Q: How does a nanobody grip a surface where acidic and basic side chains lie among small hydrophobic patches? That is the problem posed by this site on a glyoxalase-like domain protein.

The target sequence is: MKLHHIGVPVKEKMPDMMNFEPIKCWATDPETTPGRVEYLFFEPGSPITEPVTSVPHLAYRVDNFQEAIQGKQCVVGPMEVVPGLWIGFFWEDGNLIEYHEVPKA

The starting nanobody is: QVQLVESGGGLVQAGGSLRLSCAASGSISDFYLMGWYRQAPGKQREVVATSIIDTYKNYADSVKGRFTISRDNDKNTVDLQMNNLKPEDTADYYCRAERRVGGDYYEDYWGQGTQVTVSS

Folding the sequences together gives this model.
């Protein structure tokens, strides 16, 4: 399993953020930041809640979300953000972990 | 293995339009994300527009309402229509594509860039 990005929540929208409306979130692109960091600003009313809105997380892209999340106790999600895009957050060994699956092409 | 080749850059007057195309040597239907990035001299690379499959399109605030990303499966290209161009849009523009690889692995590919210059 390969680390995709490190999510870092911030308190204010930053320049060069893009809006991902389905979860009321603004994010930088890990391809444009050192260390593959994704800075995240969550608008009020986002379905993404604490601890994700204040704690950095390690995000992994998984091929089969339902298999990968089996036996995990999600603190946020599991949820299908848009068709085919699944996301879930859980604690593992003191770290906040995100698994996500991207839509099949 | 996949190559991305950008075209359509050039010199244009402010207020004008350009259409960039990114041709892929493999099928673009294999890529869940395709996008355009740009880099002006002396600046860091920034995201311009992305398309997750053909459904979810996102734009940088600086180009929203002026630029449109689209996929052309018949030509096997991802295109960026740039309207109402401004001098601050001057940059090298790069195509990027991501596809899933078996297991939890990911491949991404970058083109070599096409130059856009917007004169006032």
């Amino acid at each position: 399993m390969k680390l995709h990005h490190i999510g870092v929540p911030v308190k204010e929208k930053m320049p060069d953020m893009m809006n991902f409306e389905p979860i009321k979130c603004w994010a930088t692109d890990p391809e444009t930041t050192p260390g593959r960091v994704e800075y995240l600003f969550f608008e009020p009313g986002s379905p993404i809640t604490e601890p994700v809105t204040s704690v950095p997380h390690l995000a992994y892209r998984v091929d089969n979300f339902q298999e990968a999340i089996q036996g995990k106790q999600c603190v946020v999600g599991p949820m299908e953000v848009v068709p085919g895009l699944w996301i879930g957050f859980f604690w593992e060994d003191g770290n906040l972990i995100e698994y996500h699956e991207v839509p099949k092409a | 293995q996949v190559q991305l080749v950008e075209s359509g850059g050039g010199l244009v007057q402010a207020g004008g339009s350009l259409r960039l195309s990114c041709a892929a040597s493999g099928s673009i239907s294999d890529f869940y994300l395709m996008g355009w990035y740009r880099q002006a001299p002396g600046k860091q690379r920034e995201v311009v527009a992305t398309s997750i499959i053909d459904t979810y399109k996102n734009y940088a605030d600086s180009v929203k309402g002026r630029f449109t990303i689209s996929r052309d499966n018949d030509k096997n290209t991802v295109d960026l229509q740039m309207n109402n161009l401004k001098p601050e849009d001057t940059a090298d523009y790069y195509c990027r594509a991501e596809r899933r690889v078996g297991g939890d692995y990911y491949e991404d590919y970058w083109g070599q860039g096409t130059q856009v210059t917007v004169s006032s």

A: Burying a charge costs it water, so a binder generally has to supply polar partners while fitting the greasy patches. Every structure and binding effect discussed here is predicted rather than measured. Residues are numbered sequentially along each chain, without an antibody scheme, and each trial is compared with the parent sequence, the best design so far.

Q: What comes of swapping the binder's Asn58 to Thr in CDR2 and Arg100 to Tyr in CDR3?

A: The variant is expected to be a weaker binder. Neither it nor the starting nanobody can be placed reliably on the target, so contacts offer no explanation.

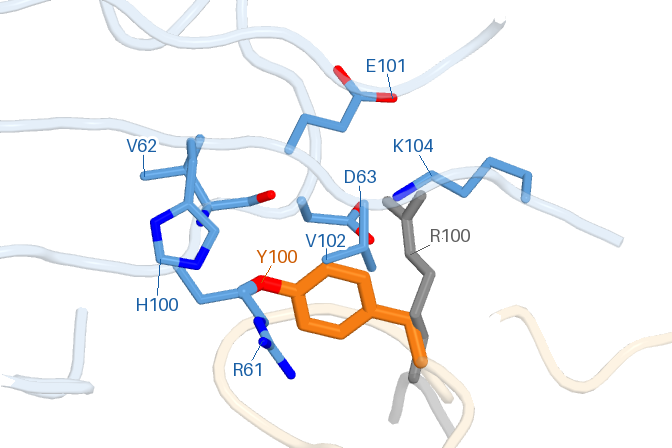
Binder Arg100 to Tyr near target Arg61, Asp63 and Glu101, with the old side chain gray, the new one orange and target residues blue. Dashes in these pictures mark polar contacts in a single prediction; the text follows the consensus of the predictions, so the two can differ.

Q: And Arg100 to Tyr with Ile53 to Tyr in CDR2?

A: Again a weaker binder is expected, with no dependable placement. Both trials share Tyr100, but neither isolates it.

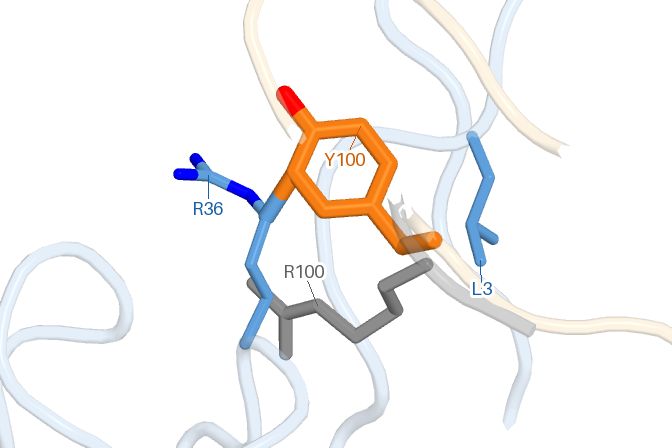
Binder Arg100 to Tyr near target Leu3 and Arg36, with the old binder overlaid on the new placement.

Q: What about Thr55 to Ser in CDR2 with Arg100 to Thr?

A: Binding is expected to be about the same. The placement remains uncertain, and the parent sequence stays.

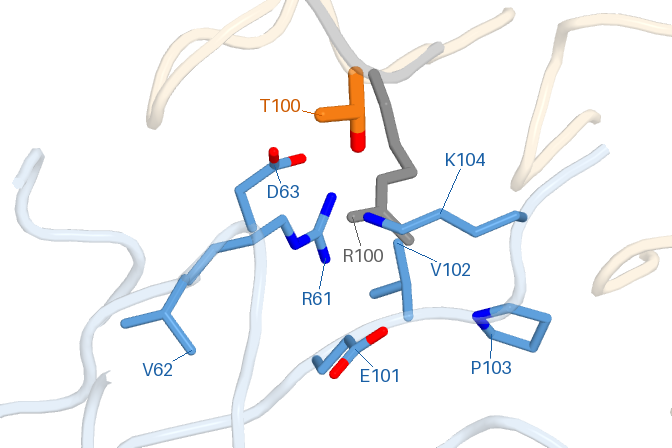
Binder Arg100 to Thr near target Asp63, Glu101 and Val102.

Q: How does Tyr106 to Trp in CDR3 fare?

A: It is expected to give a weaker binder. The ring system grows, but there are no trustworthy contacts to interpret.

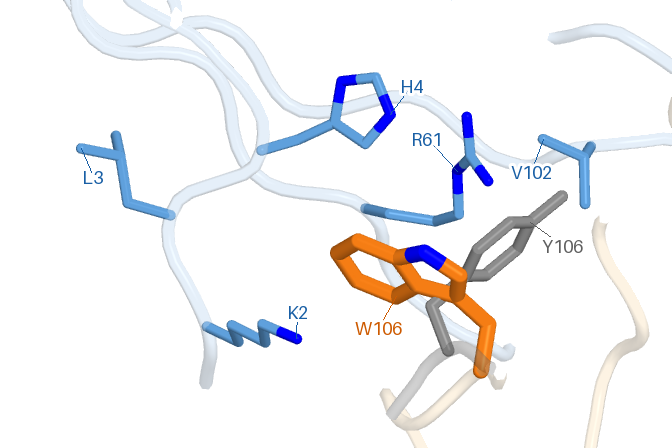
Binder Tyr106 to Trp near target Lys2, His4 and Arg61.

Q: What about Asp30 to Ser in CDR1, with Asp104 to Gly and Tyr106 to Trp in CDR3?

A: This is expected to be a much stronger binder and becomes the parent sequence. The nanobody now has a well-defined placement. Its Trp106 lies against target Lys2, His4 and Arg61, its Gly104 backbone hydrogen-bonds to target Asp63, and its Ser30 grazes target Ala105. Removing Asp104 may spare the loop repulsion from that target aspartate, while glycine may ease the turn. No single swap can take the credit, and Trp106 did not help alone.

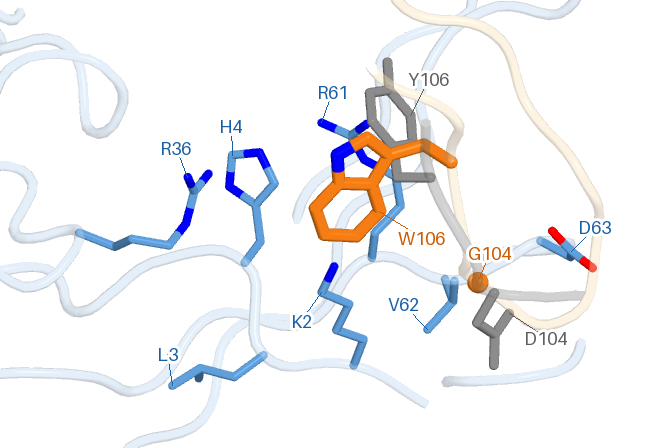
Binder Tyr106 to Trp and Asp104 to Gly near target Lys2, His4, Arg61 and Asp63.

Q: What does Gly102 to Tyr do in CDR3?

A: A much weaker binder is expected. Gly102 only brushes target Asp63, yet with tyrosine the placement becomes uncertain. The loop may need glycine's small size or backbone freedom.

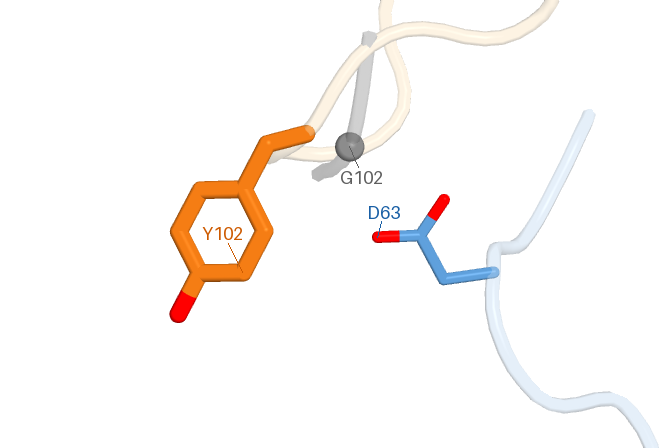
Binder Gly102 to Tyr near target Asp63, overlaid on the earlier placement.

Q: And Trp106 to Phe?

A: That is expected to be a far weaker binder. Phenylalanine contacts target Arg61 and Val62 but gives up Lys2 and His4. Hydrogen bonds also vanish between binder Asn58 and target Asn19, and from binder Arg100 and Gly103 to target Asp63. The larger indole plausibly spans this patch and steadies the loop.

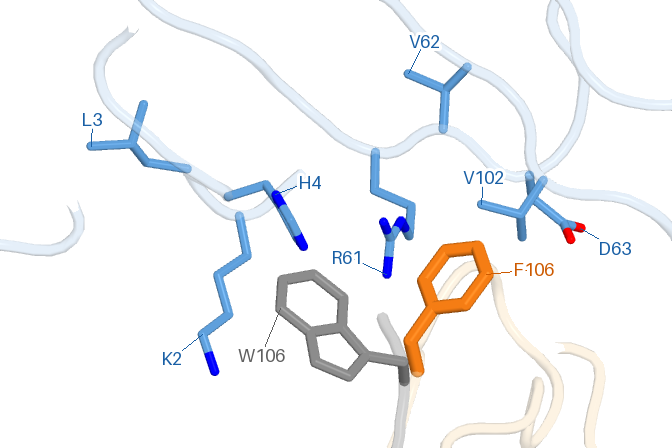
Binder Trp106 to Phe near target Lys2, His4, Arg61 and Val62.

Q: How about Asn58 to Met and Tyr59 to Ile in CDR2, with Asp108 to Val in CDR3?

A: An equally strong binder is expected, more or less, so the swaps are not kept. Position 58 trades contact with target Met18 and a hydrogen bond to the target Asn19 backbone for contact with target Phe20. Position 59 skims target Met18 either way. Val108 removes a negative charge near target Glu31 but makes no lasting contact. Gains and losses may cancel.

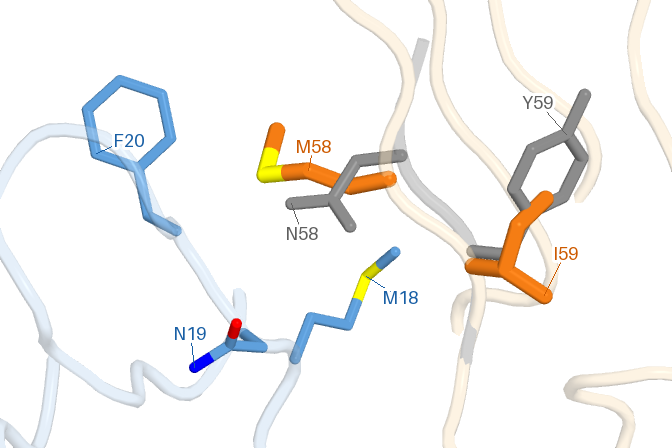
Binder Asn58 to Met and Tyr59 to Ile near target Met18, Asn19 and Phe20.

Q: What follows from Ser29 to Thr in CDR1 and Thr50 to Asp in CDR2?

A: The pair is expected to make a much weaker binder, with no reliable placement. Ser29 and Thr50 only graze target Ala105 and Met18, respectively. A carboxylate beside greasy methionine could be costly, though that swap is not isolated.

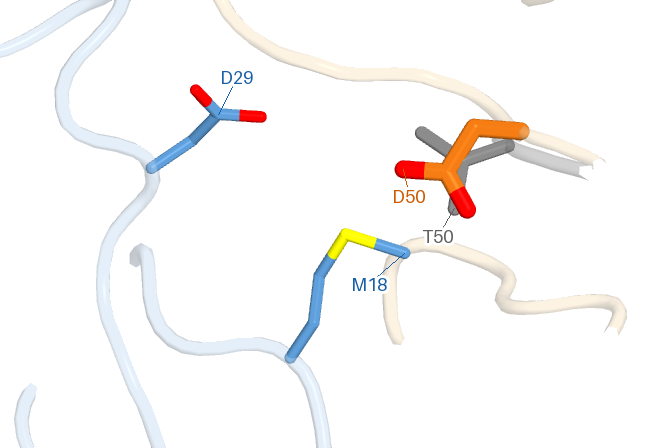
Binder Thr50 to Asp near target Met18 and Asp29, overlaid on the earlier placement.

Q: And Tyr32 to Asp in CDR1, with Ile52 to Leu and Tyr56 to Phe in CDR2?

A: A far weaker binder is expected, and its position is unresolved. In the parent sequence, Tyr32 hydrogen-bonds to target Arg61 and rests against target Val102 and Pro103, the latter also touched by binder Ile52. Binder Tyr56 covers target Phe20, Pro22 and Val82 and hydrogen-bonds to the target Glu21 backbone. Losing a ring, moving a branch or removing a hydroxyl could each contribute.

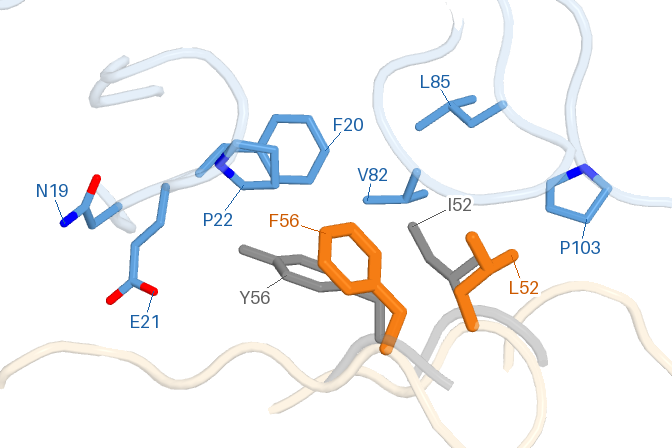
Binder Tyr56 to Phe and Ile52 to Leu near target Phe20, Glu21, Pro22 and Pro103, overlaid on the earlier placement.

Q: What of Gly104 to Arg with Trp106 to Glu?

A: This is expected to be a much weaker binder, without a dependable placement. Glutamate might seem suited to target Lys2 and Arg61, but it lacks the indole's broad surface. Arginine may also disturb the binder backbone that bonds to target Asp63.

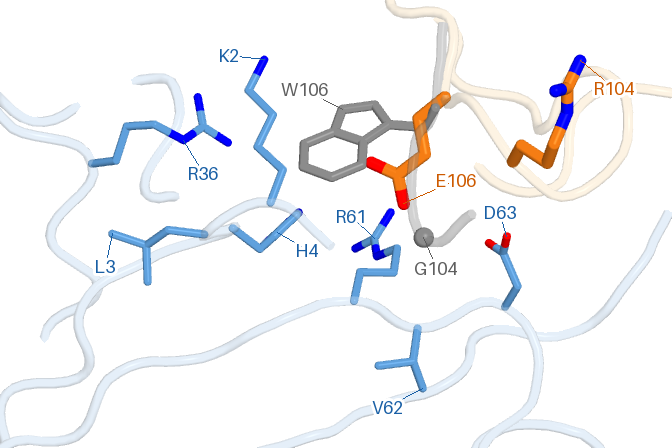
Binder Trp106 to Glu and Gly104 to Arg near target Lys2, His4, Arg61 and Asp63.

Q: How about Ser29 to Leu, with Arg96 to Lys and Glu98 to Gln in CDR3?

A: Together they are expected to yield a far weaker binder, whose placement is unclear. Binder Arg96 and Glu98 form salt bridges with target Glu31 and Arg61, respectively. Lysine has less reach and glutamine has no charge, so both bridges may suffer. The bulkier Leu29 near target Ala105 could also matter.

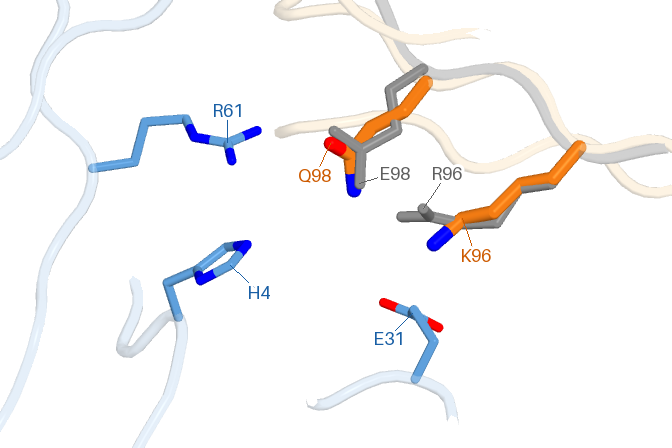
Binder Glu98 to Gln and Arg96 to Lys near target Glu31 and Arg61, overlaid on the earlier placement.

Q: And Arg100 to Thr, Tyr105 to Leu and Trp106 to Phe, all in CDR3?

A: A much weaker binder is expected. Arg100 forms salt bridges with target Asp63 and Glu101 and hydrogen-bonds to the target backbone at Asp63 and Val102, whereas threonine makes only glancing contact. Leu105 loosens the contact with target Lys2, and Phe106 loses target Arg61. The damage cannot be divided among them.

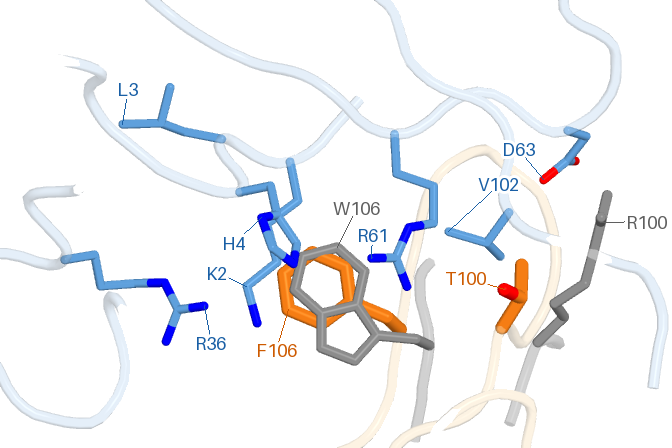
Binder Arg100 to Thr and Trp106 to Phe near target Lys2, His4, Arg61 and Asp63.

Q: What does Asp108 to Thr do?

A: It is expected to give a stronger binder and joins the parent sequence. Aspartate sits near the like charge of target Glu31, which neutral threonine merely brushes. Relieved repulsion probably outweighs binder Tyr37's lost contact with that glutamate. Val108 removed the charge too, without a net gain, but its companion swaps may have masked a benefit.

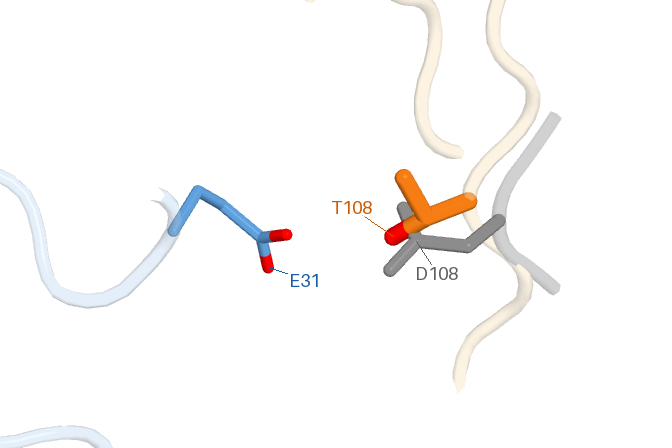
Binder Asp108 to Thr near target Glu31.

Q: And Arg96 to Trp?

A: The result is expected to be a far weaker binder, with uncertain placement. Arginine both lies against target Glu31 and pairs with its charge. Tryptophan cannot form that salt bridge and may not fit.

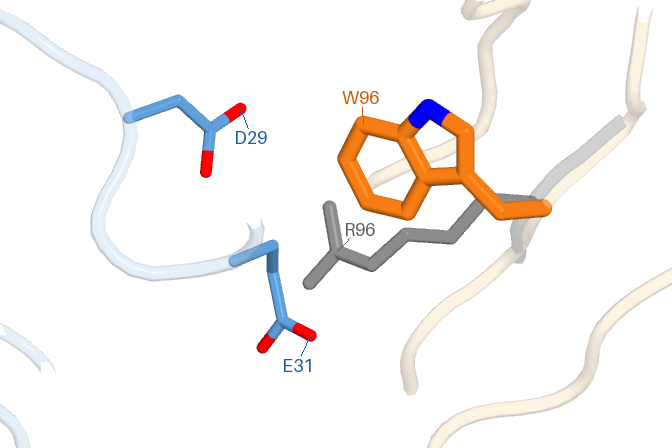
Binder Arg96 to Trp near target Asp29 and Glu31, overlaid on the earlier placement.

Q: How does Arg100 to Leu fare?

A: A much weaker binder is expected, and no placement is convincing. Leucine removes a positive charge near target Lys104, but cannot replace the salt bridges to target Asp63 and Glu101 or the hydrogen bonds to the target backbone. That polar network appears to matter more than the repulsion.

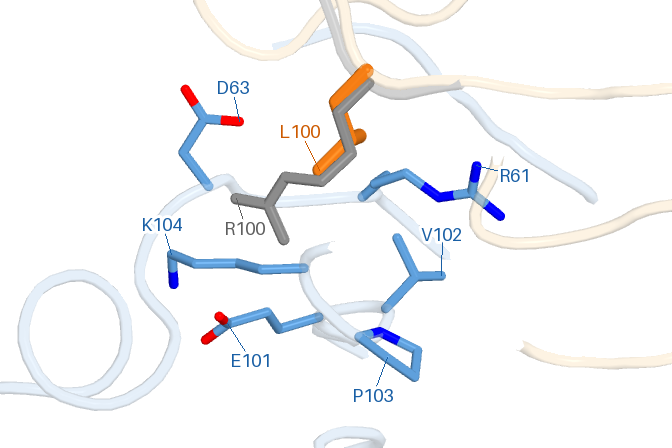
Binder Arg100 to Leu near target Asp63, Glu101 and Lys104, overlaid on the earlier placement.

Q: What about Ile53 to Leu with Tyr105 to Leu?

A: This is expected to be a stronger binder, and both swaps enter the parent sequence. Position 53 still rests on target Pro103, and position 105 on target Lys2. The leucines may fit more snugly, but the unchanged partners neither explain the gain nor show which swap supplies it.

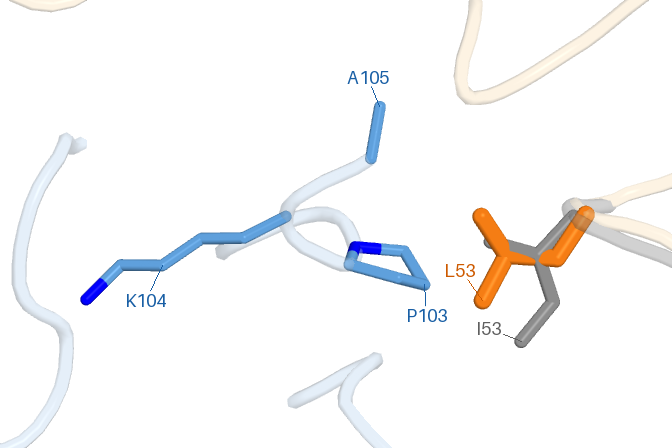
Binder Ile53 to Leu near target Pro103, Lys104 and Ala105.

Q: And Tyr32 to Gln, with Gly102 to Gln and Gly103 to Arg in CDR3?

A: That variant is expected to be a much weaker binder, and it sits differently on the target. Gln32 meets target Arg36 instead of Arg61, Val102 and Pro103. Gln102 moves from target Asp63 to graze Glu31 and Arg36. Arg103 touches target His4 and forms a salt bridge with target Glu38, but glycine's backbone bond to target Asp63 is gone. The new contacts apparently fail to compensate.

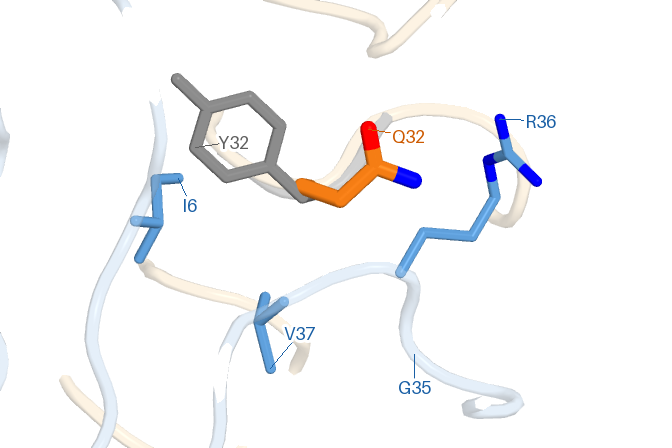
Binder Tyr32 to Gln near target Arg36, with the old binder overlaid on the new placement.

Q: What comes of Trp106 to Lys?

A: A far weaker binder is expected, with no reliable placement. Lysine removes the flat surface lying against target Lys2, His4 and Arg61, and its charge is probably unwelcome on that basic patch.

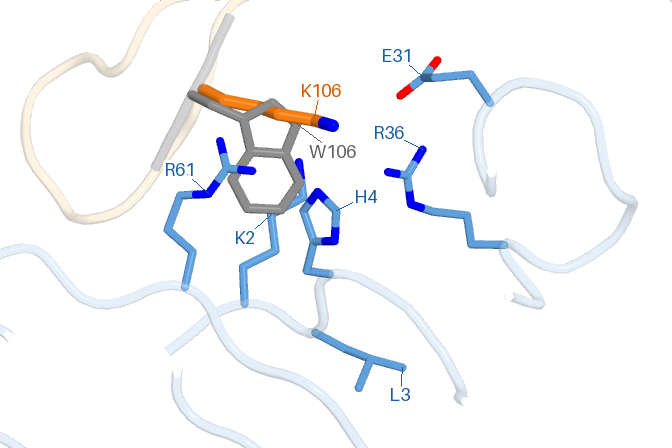
Binder Trp106 to Lys near target Lys2, His4 and Arg61, overlaid on the earlier placement.

Q: Which design comes out best overall?

A: The one carrying Asp30 to Ser, Ile53 to Leu, Asp104 to Gly, Tyr105 to Leu, Tyr106 to Trp and Asp108 to Thr. It is expected to be a much stronger binder than the start, with a confidently modelled interface.

Its sequence is: QVQLVESGGGLVQAGGSLRLSCAASGSISSFYLMGWYRQAPGKQREVVATSILDTYKNYADSVKGRFTISRDNDKNTVDLQMNNLKPEDTADYYCRAERRVGGGLWETYWGQGTQVTVSS

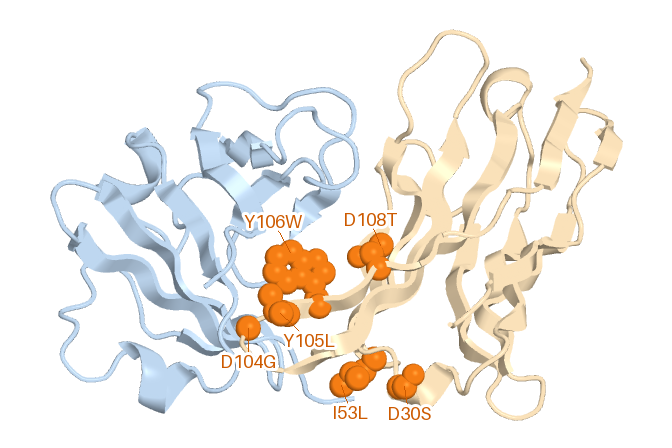
The whole final complex, with the target pale blue, the binder pale orange and side chains that differ from the start as orange spheres.

Q: So what does this target want from a binder?

A: The predictions favor a CDR3 with matched charges: Arg96 for target Glu31, Glu98 for target Arg61, and Arg100 for target Glu101 and the nearby backbone. They also favor Trp106 across target Lys2, His4 and Arg61, glycines at binder positions 102 to 104 beside target Asp63, and neutral Thr108 near target Glu31. Single swaps support the choices at 96, 100, 102, 106 and 108.

The rest is inferred from contacts and combined swaps. Binder Tyr32 and Asn58 supply hydrogen bonds, Ile52 and Leu53 cover target Pro103, binder Tyr56 covers target Pro22 and Val82, and binder Leu105 lies along target Lys2. The predictions disfavor an acid at binder position 108 and possibly 104, bulk in the glycine turn, hydrophobic replacements for either arginine, and a smaller ring or a charge in place of Trp106.